# Designing a minibinder against a Micromonospora anti-sigma factor antagonist

The target is an anti-sigma factor antagonist from Micromonospora.

Target sequence: MSVDRSVPLAPVIRVVGDLAYTTAAPLRAEIDRTMGTDPTTLVLDFGGLQFIDSTGLSVIVHAWREAQQRSVRLRLRAVPRFLETILDMTGVTGLLSREPASTEPDGQTPVTA

Starting minibinder sequence: MSEEKEFEYVRLVFQALEFRRLVERHGDEEDKRDFRRLKRLLKRVLENPNDDEAWDRLKRMMRKVLRKMREKEAEEEGNN

Folding the sequences together gives this model.
């Protein structure tokens, strides 16, 4: 897990490896600490996520509820298919998909490859 | 949402994922309707965690779905 604060009002928390019983508490603590800085947006980046269990999912639900209560825009980035499936059951993905996401083609700068 | 409701909610989500797999493999039209209703209830309780009626409907729907899953598992193991 790492935190990128290069855009202070839109911090990015990167989750790598397993998000499960042994790794969930550090992520929850970082979400709470970052929300305490009153950002406009919180980004959770799952590009390195390998596995999630119920304890890990509860942290994502927690993040969503805290963001709603604080009027923080929660964005999920680089969501792997297995996590998309889980989030679809919750409706969280549907709520986030109504707002611009980094994976949507919204006419931004072209990617040089 | 309280910690107890968070935990219960997440448990229900993973149970719904088990049912989703069953519906995708060989669910009939009733199973598909039950799955859509289950998703709707999960969304409703997430958006309205203090709506006790919605929680009650969700739990009742999940009990029905779990019964269906147990029945279909028994059929498969019995060389249905």

All structures here are computed predictions, and every outcome is calculated from the modelled interface rather than measured.

## 1. E18R

E18, on the binder's first helix, has no steady partner on the target. Reversing its charge leaves predicted affinity essentially unchanged, and the starting design remains the running best. Arginine finds no partner either, which probably explains why either charge is tolerated.

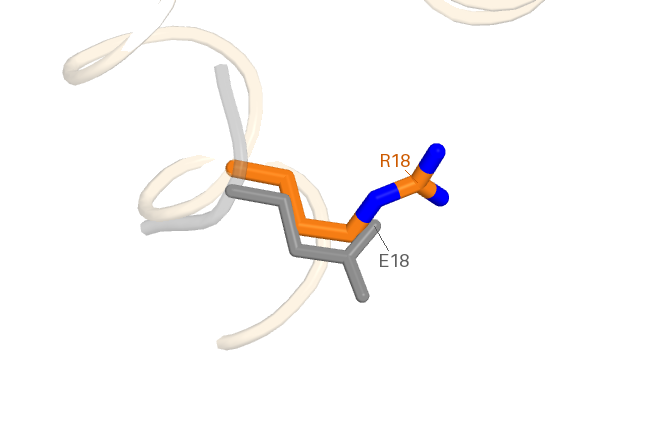
The E18R site, with no target residue near enough to draw; close-ups show old side chains in gray, new ones in orange and target residues in blue. Here and below, any dashes link polar atoms that lie close in one sampled model; the text counts only contacts that most of the models share.

## 2. Y9F

Binder Y9, in helix 1, lies against target V61 and T90 and forms a hydrogen bond to the T90 backbone. Phenylalanine keeps the ring and omits the hydroxyl. Computed binding goes down sharply, and the mutant cannot be placed reliably on the target. The hydroxyl may help position the ring by giving it a directional link to the target's main chain.

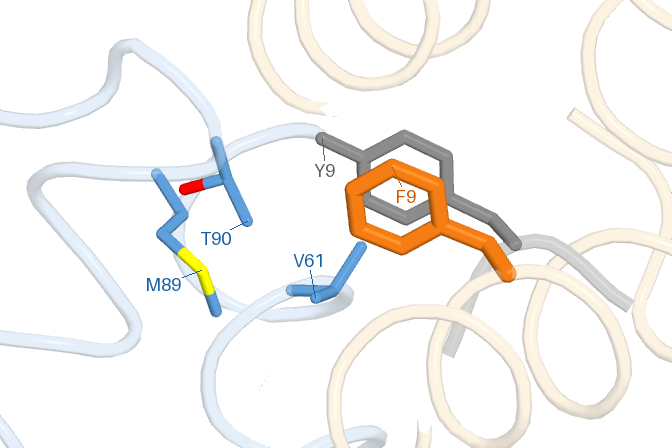
Y9F beside target V61, M89 and T90.

## 3. L17M, K39N and L42M

All three original binder residues touch target M89. L17, in helix 1, also meets target T85 and I86, while K39, near L42 in helix 2, forms a salt bridge with target D88. The predicted effect is strongly negative. No dependable binding geometry emerges. Losing the charge pair or reshaping the nonpolar surface around M89 could be responsible, but the substitutions cannot be judged separately.

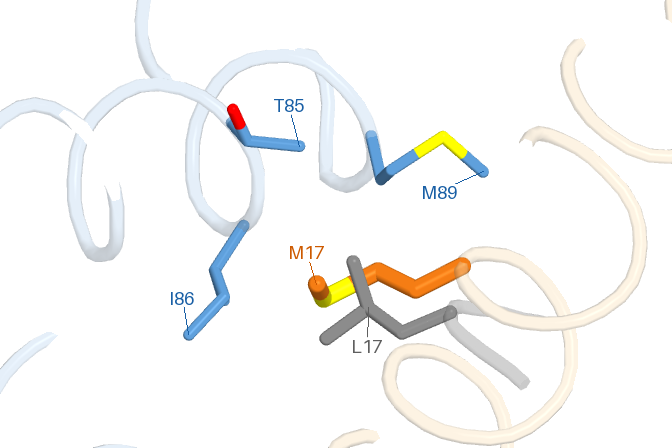
L17M with target T85, I86 and M89.

## 4. L42F

Binder L42, which rests against target M89, now changes alone to phenylalanine. Predicted affinity increases greatly, making this mutant the running best. The ring reaches both M89 and T90 of the target. Elsewhere, binder M1, E6 and V13 gain contacts with target R65, S58 and M89, respectively, while binder L46 leaves T90. Phenylalanine plausibly suits the shape of this patch better than leucine, although the wider adjustments may matter as much.

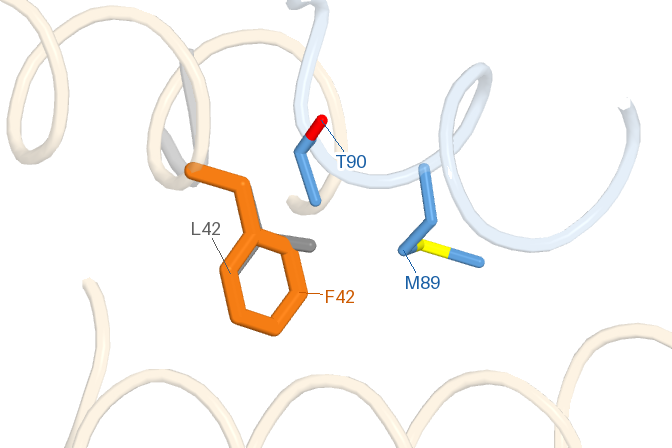
L42F next to target M89 and T90.

## 5. V10F, L17N and F42L

In binder helix 1, V10 sits against target S54, L57 and S58, and L17 against T85, I86 and M89. This mutant enlarges the first, makes the second polar and restores leucine at position 42. Computed binding goes down steeply from the running best, leaving no trustworthy model of the complex. The reversion undoes a favorable substitution, and crowding at position 10 or weaker nonpolar contact at 17 may add to the cost.

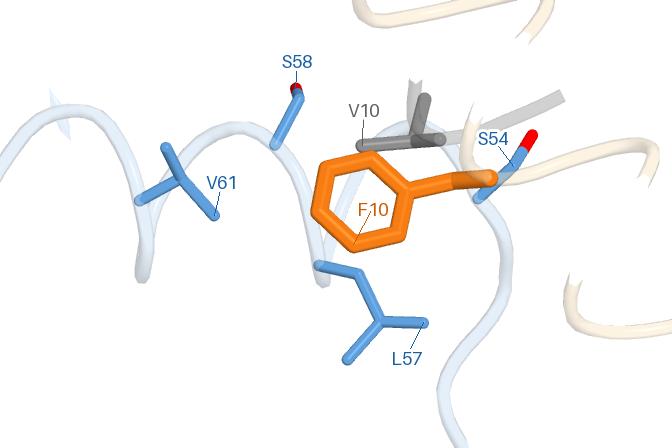
V10F among target S54, L57, S58 and V61.

## 6. L46E and E47L

These neighbors in binder helix 2 exchange side chains. L46 touches target W64, R65 and L95, with a hydrogen bond from its backbone to R65, and E47 touches L95. Predicted affinity decreases greatly, and the binder's placement becomes uncertain. One likely cost is stripping water from a carboxylate beside tryptophan and leucine, although E47L may also contribute.

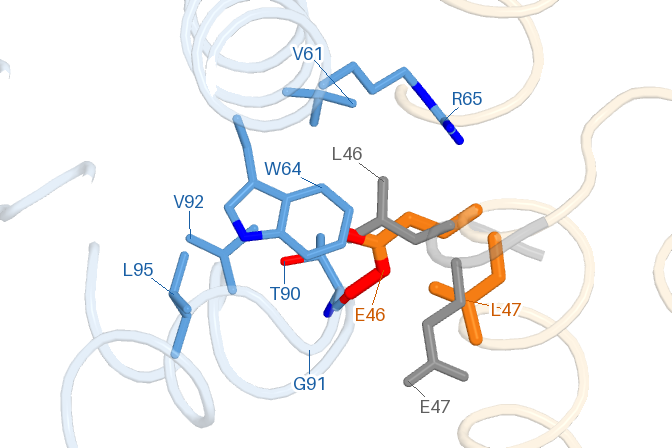
L46E and E47L near target W64, R65, V92 and L95.

## 7. K43Q

Binder K43, in helix 2, leans on target L95. With glutamine in its place, computed binding holds steady, and the substitution is not carried forward. Q43 keeps the same contact, suggesting that it depends on the methylene groups both residues share and needs no positive charge.

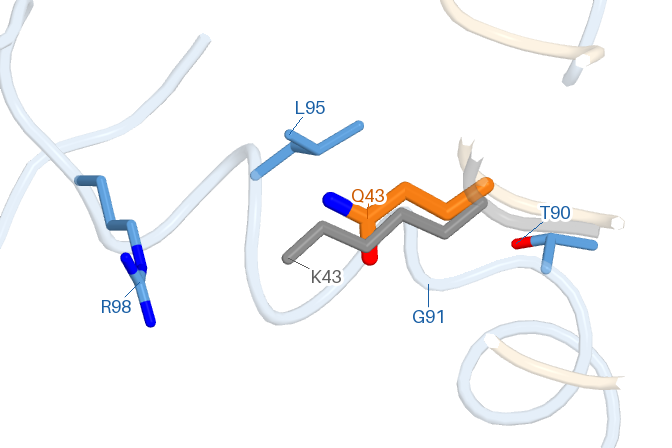
K43Q with target T90, G91, L95 and R98.

## 8. E6F, Y9V and E47L

Binder E6, in helix 1, forms a salt bridge with target R28 and touches S58. Binder Y9 still meets V61 and T90, though its hydrogen bond is not evident in the running best, and E47 meets target L95. Together the substitutions have a large negative predicted effect. The model is too uncertain to assign new contacts, but removing both a charge pair and the tyrosine ring plausibly deprives helix 1 of its anchors.

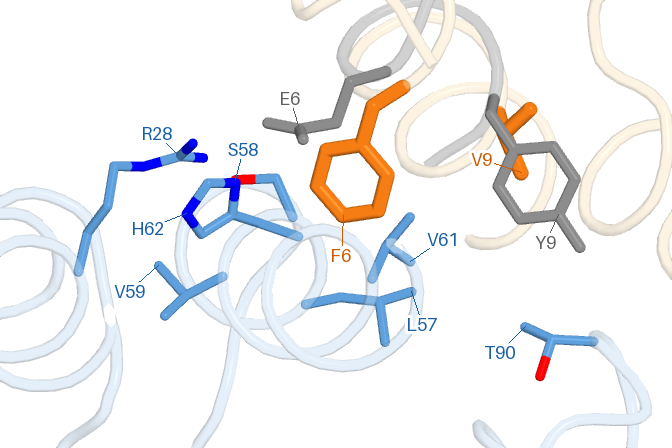
E6F and Y9V laid onto the earlier design's pose, near target R28, S58, V61, H62 and T90.

## 9. E6R and A16L

Two positions in binder helix 1 change: E6, the partner of target R28, and A16, which touches target M89. Predicted affinity decreases sharply, with no reliable bound arrangement. Arginine at position 6 would turn attraction to R28 into repulsion, and leucine at 16 might crowd M89. Either or both could account for the result.

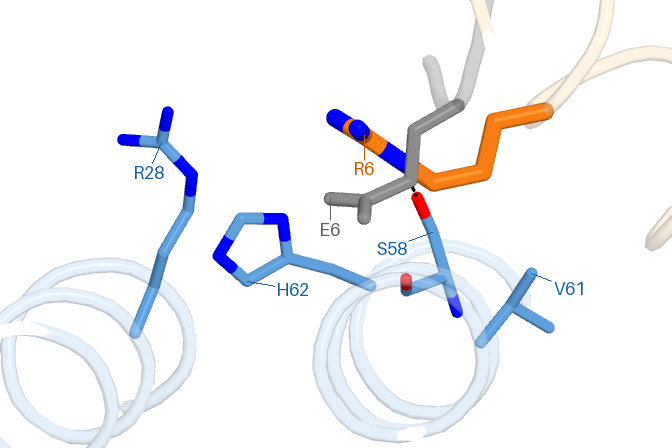
E6R with target R28, S58, V61 and H62.

## 10. Y9S, K43L and L46E

This mutant shortens binder Y9 opposite target V61 and T90, makes K43 nonpolar beside target L95, and puts a charge where L46 meets target W64, R65 and L95. The predicted effect is strongly negative, and the complex is poorly defined. Positions 9 and 46 again come under suspicion, since both lose nonpolar surface, but neither substitution is tested alone.

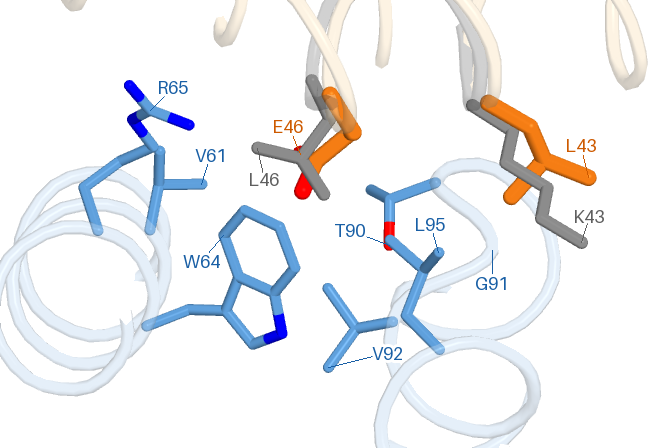
L46E and K43L laid onto the earlier design's pose, near target W64, R65, T90 and L95.

## 11. E3F, V10A and K43Q

Binder E3, early in helix 1, makes no consistent target contact. V10 faces target S54, L57 and S58, and K43 touches target L95. Computed binding goes up, and all three substitutions join F42 in the running best.

F3 now lies against target R28, A10 keeps valine's partners, and Q43 only grazes target T90, G91 and L95. Binder E6 trades S58 for target V61 and H62, hydrogen bonding to the histidine, while binder A16 loses M89. An aromatic ring can pair favorably with arginine, and alanine may let the helices settle closer. Because K43Q alone changes little, the gain probably comes from one or both of the others.

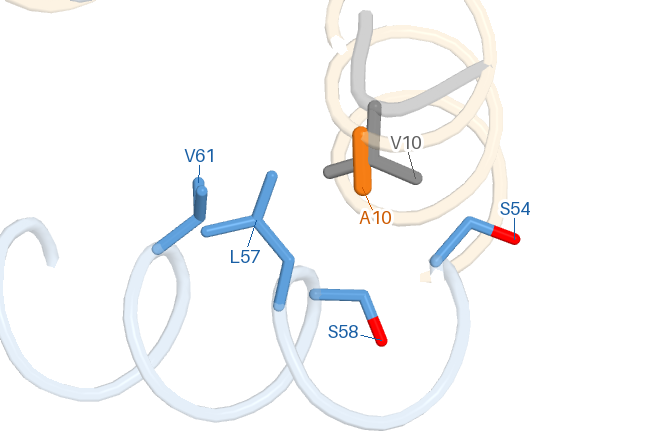
V10A facing target S54, L57, S58 and V61.

## 12. A10E and E47L

Binder A10 nestles against target S54, L57 and S58, whereas E47 only brushes target R65 and L95. With glutamate and leucine in these places, predicted affinity decreases greatly.

E10 ends up against target D53, bringing like charges together, and binder F3 and E6 both lose their hold on target R28. L47 touches target L95 and hydrogen bonds through its backbone to R65, but these and other new contacts do not compensate. Extra bulk and repulsion at position 10 probably displace helix 1.

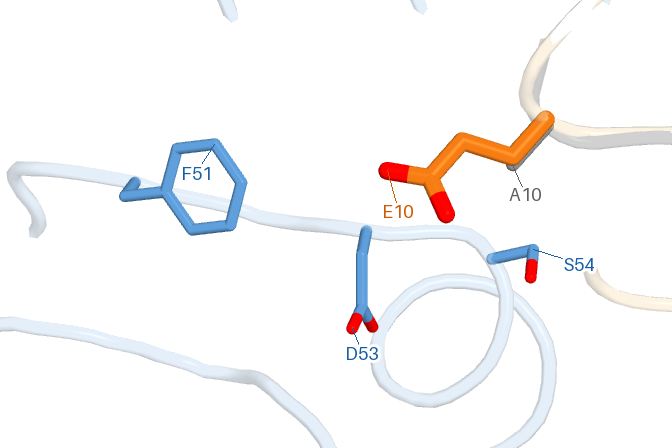
A10E near target F51, D53 and S54, with the old binder laid onto the new pose.

## 13. R11Y and E47V

Both binder residues lie at the rim, R11 in helix 1 skimming target S54 and E47 skimming R65 and L95. The predicted effect is neutral, so the running best stands. Y11 remains marginal, V47 makes a backbone hydrogen bond to target R65, and binder E6 loses contact with target V61. Neither new side chain appears engaged enough to matter.

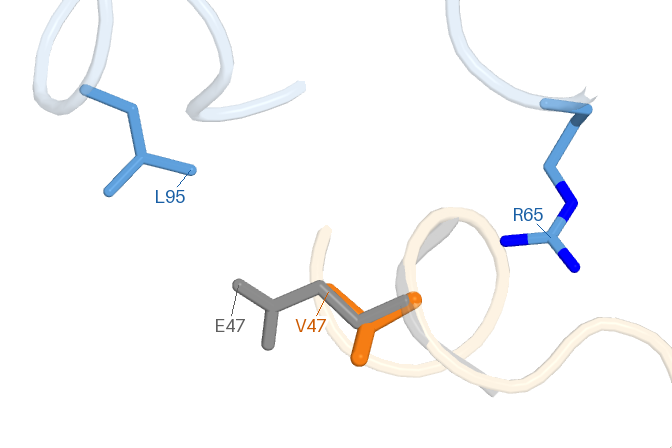
E47V beside target R65 and L95.

## 14. E29R and F42I

In binder helix 2, E29 has no regular target partner, and F42 at this stage touches only target M89. Predicted affinity increases, and the running best takes on both substitutions.

I42 keeps the M89 contact, and R29 remains unengaged. Binder Q43 now meets target T90 and hydrogen bonds to the D88 backbone, while binder A16 regains M89 and R20 loses target T85. Shape therefore seems more important than size at position 42, where isoleucine's branching may help its neighbors approach. A longer-range effect of the charge reversal at 29 cannot be excluded.

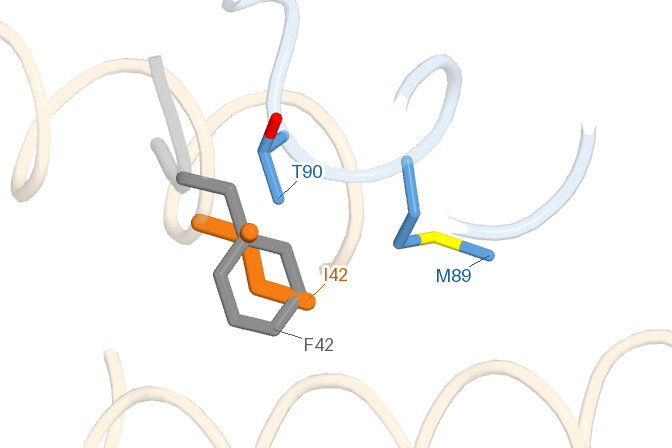
F42I next to target M89 and T90.

## 15. F3I, Y9A and L46M

Binder F3 rests on target R28, Y9 on V61 and T90, and L46 among W64, T90, V92 and L95. Computed binding goes down by a wide margin when all three are replaced.

I3 scarcely reaches R28, and A9 has no steady partner. M46 shifts to target V61 and T90, with a backbone hydrogen bond to R65. Binder E6 also loses its hydrogen bond to H62, and V13 and A16 lose T90 and M89, respectively. The spread of these losses suggests that the original side chains together help seat the helices.

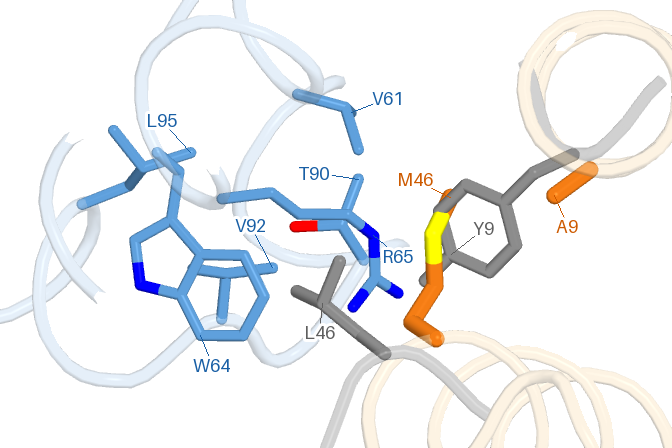
L46M and Y9A with target V61, W64, R65, T90, V92 and L95.

## 16. E77A

Binder E77, in helix 3, makes no lasting contact with the target. Predicted affinity stays about the same with alanine, and the substitution is not kept. A77 is equally unengaged, as expected for a position outside the interface.

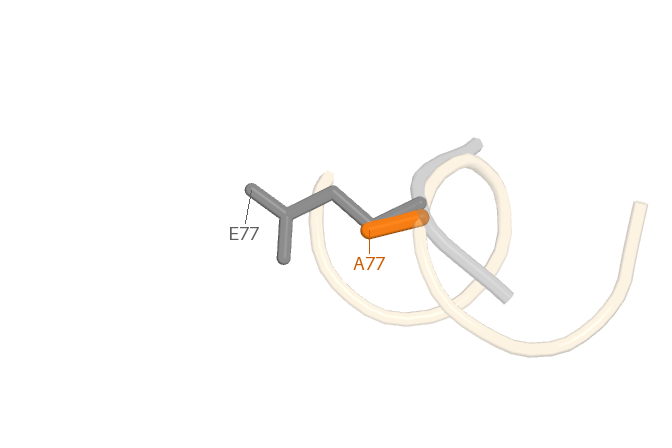
E77A, with no target residue close enough to show.

## 17. S2T

Binder S2, in the loop before helix 1, lacks a steady target partner. Threonine adds a methyl group. Computed binding is virtually unchanged, and the running best keeps serine. T2 gains no contact, so the extra methyl presumably has nothing to act on.

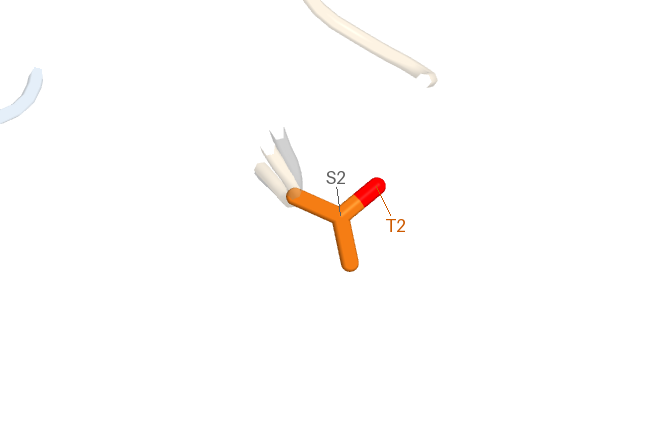
S2T, with no target residue within drawing range.

## The final design and what the predictions favor

The best design overall is mutant 14. It differs from the start by E3F, V10A, E29R, L42I and K43Q, and its predicted affinity is much higher.

Final sequence: MSFEKEFEYARLVFQALEFRRLVERHGDREDKRDFRRLKRLIQRVLENPNDDEAWDRLKRMMRKVLRKMREKEAEEEGNN

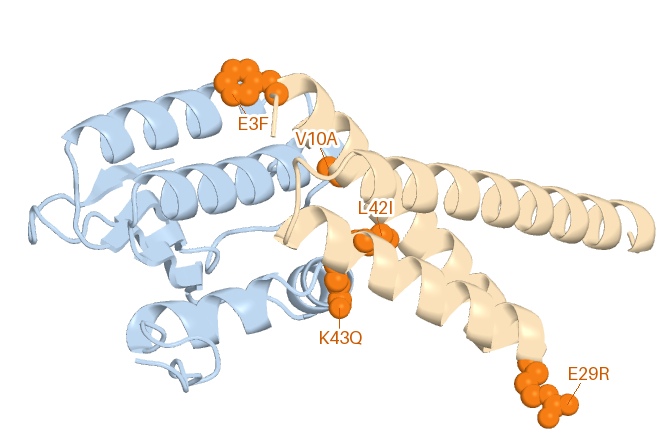
The whole final complex, with the target in pale blue, the binder in pale orange and side chains that differ from the start as orange spheres.

The predictions favor two binder helices that enclose target M89 and T90 with mostly nonpolar side chains. Binder V13, A16, L17, F35 and I42 surround the methionine, and F14 extends the surface to target L57 and I86, although V13, F14 and F35 are never varied. At position 42, phenylalanine is preferred to leucine, and isoleucine, tested alongside E29R, fares better still. Position 9 favors tyrosine, even over phenylalanine. Leucine at 46 appears well suited to target W64, V92 and L95, as does a small residue at 10 to target S54, L57 and S58.

Around this core, the favored design pairs binder E6 with target R28 and H62, F3 with R28, K39 with D88, and Q43 with the D88 backbone. Judging from combined substitutions, the changes to avoid are a positive charge at 6, a shortened side chain at 9, bulk or negative charge at 10, and polar replacements for the leucines at 17 and 46. The substitutions tried at binder positions 2, 11, 18 and 77 make little difference to computed binding.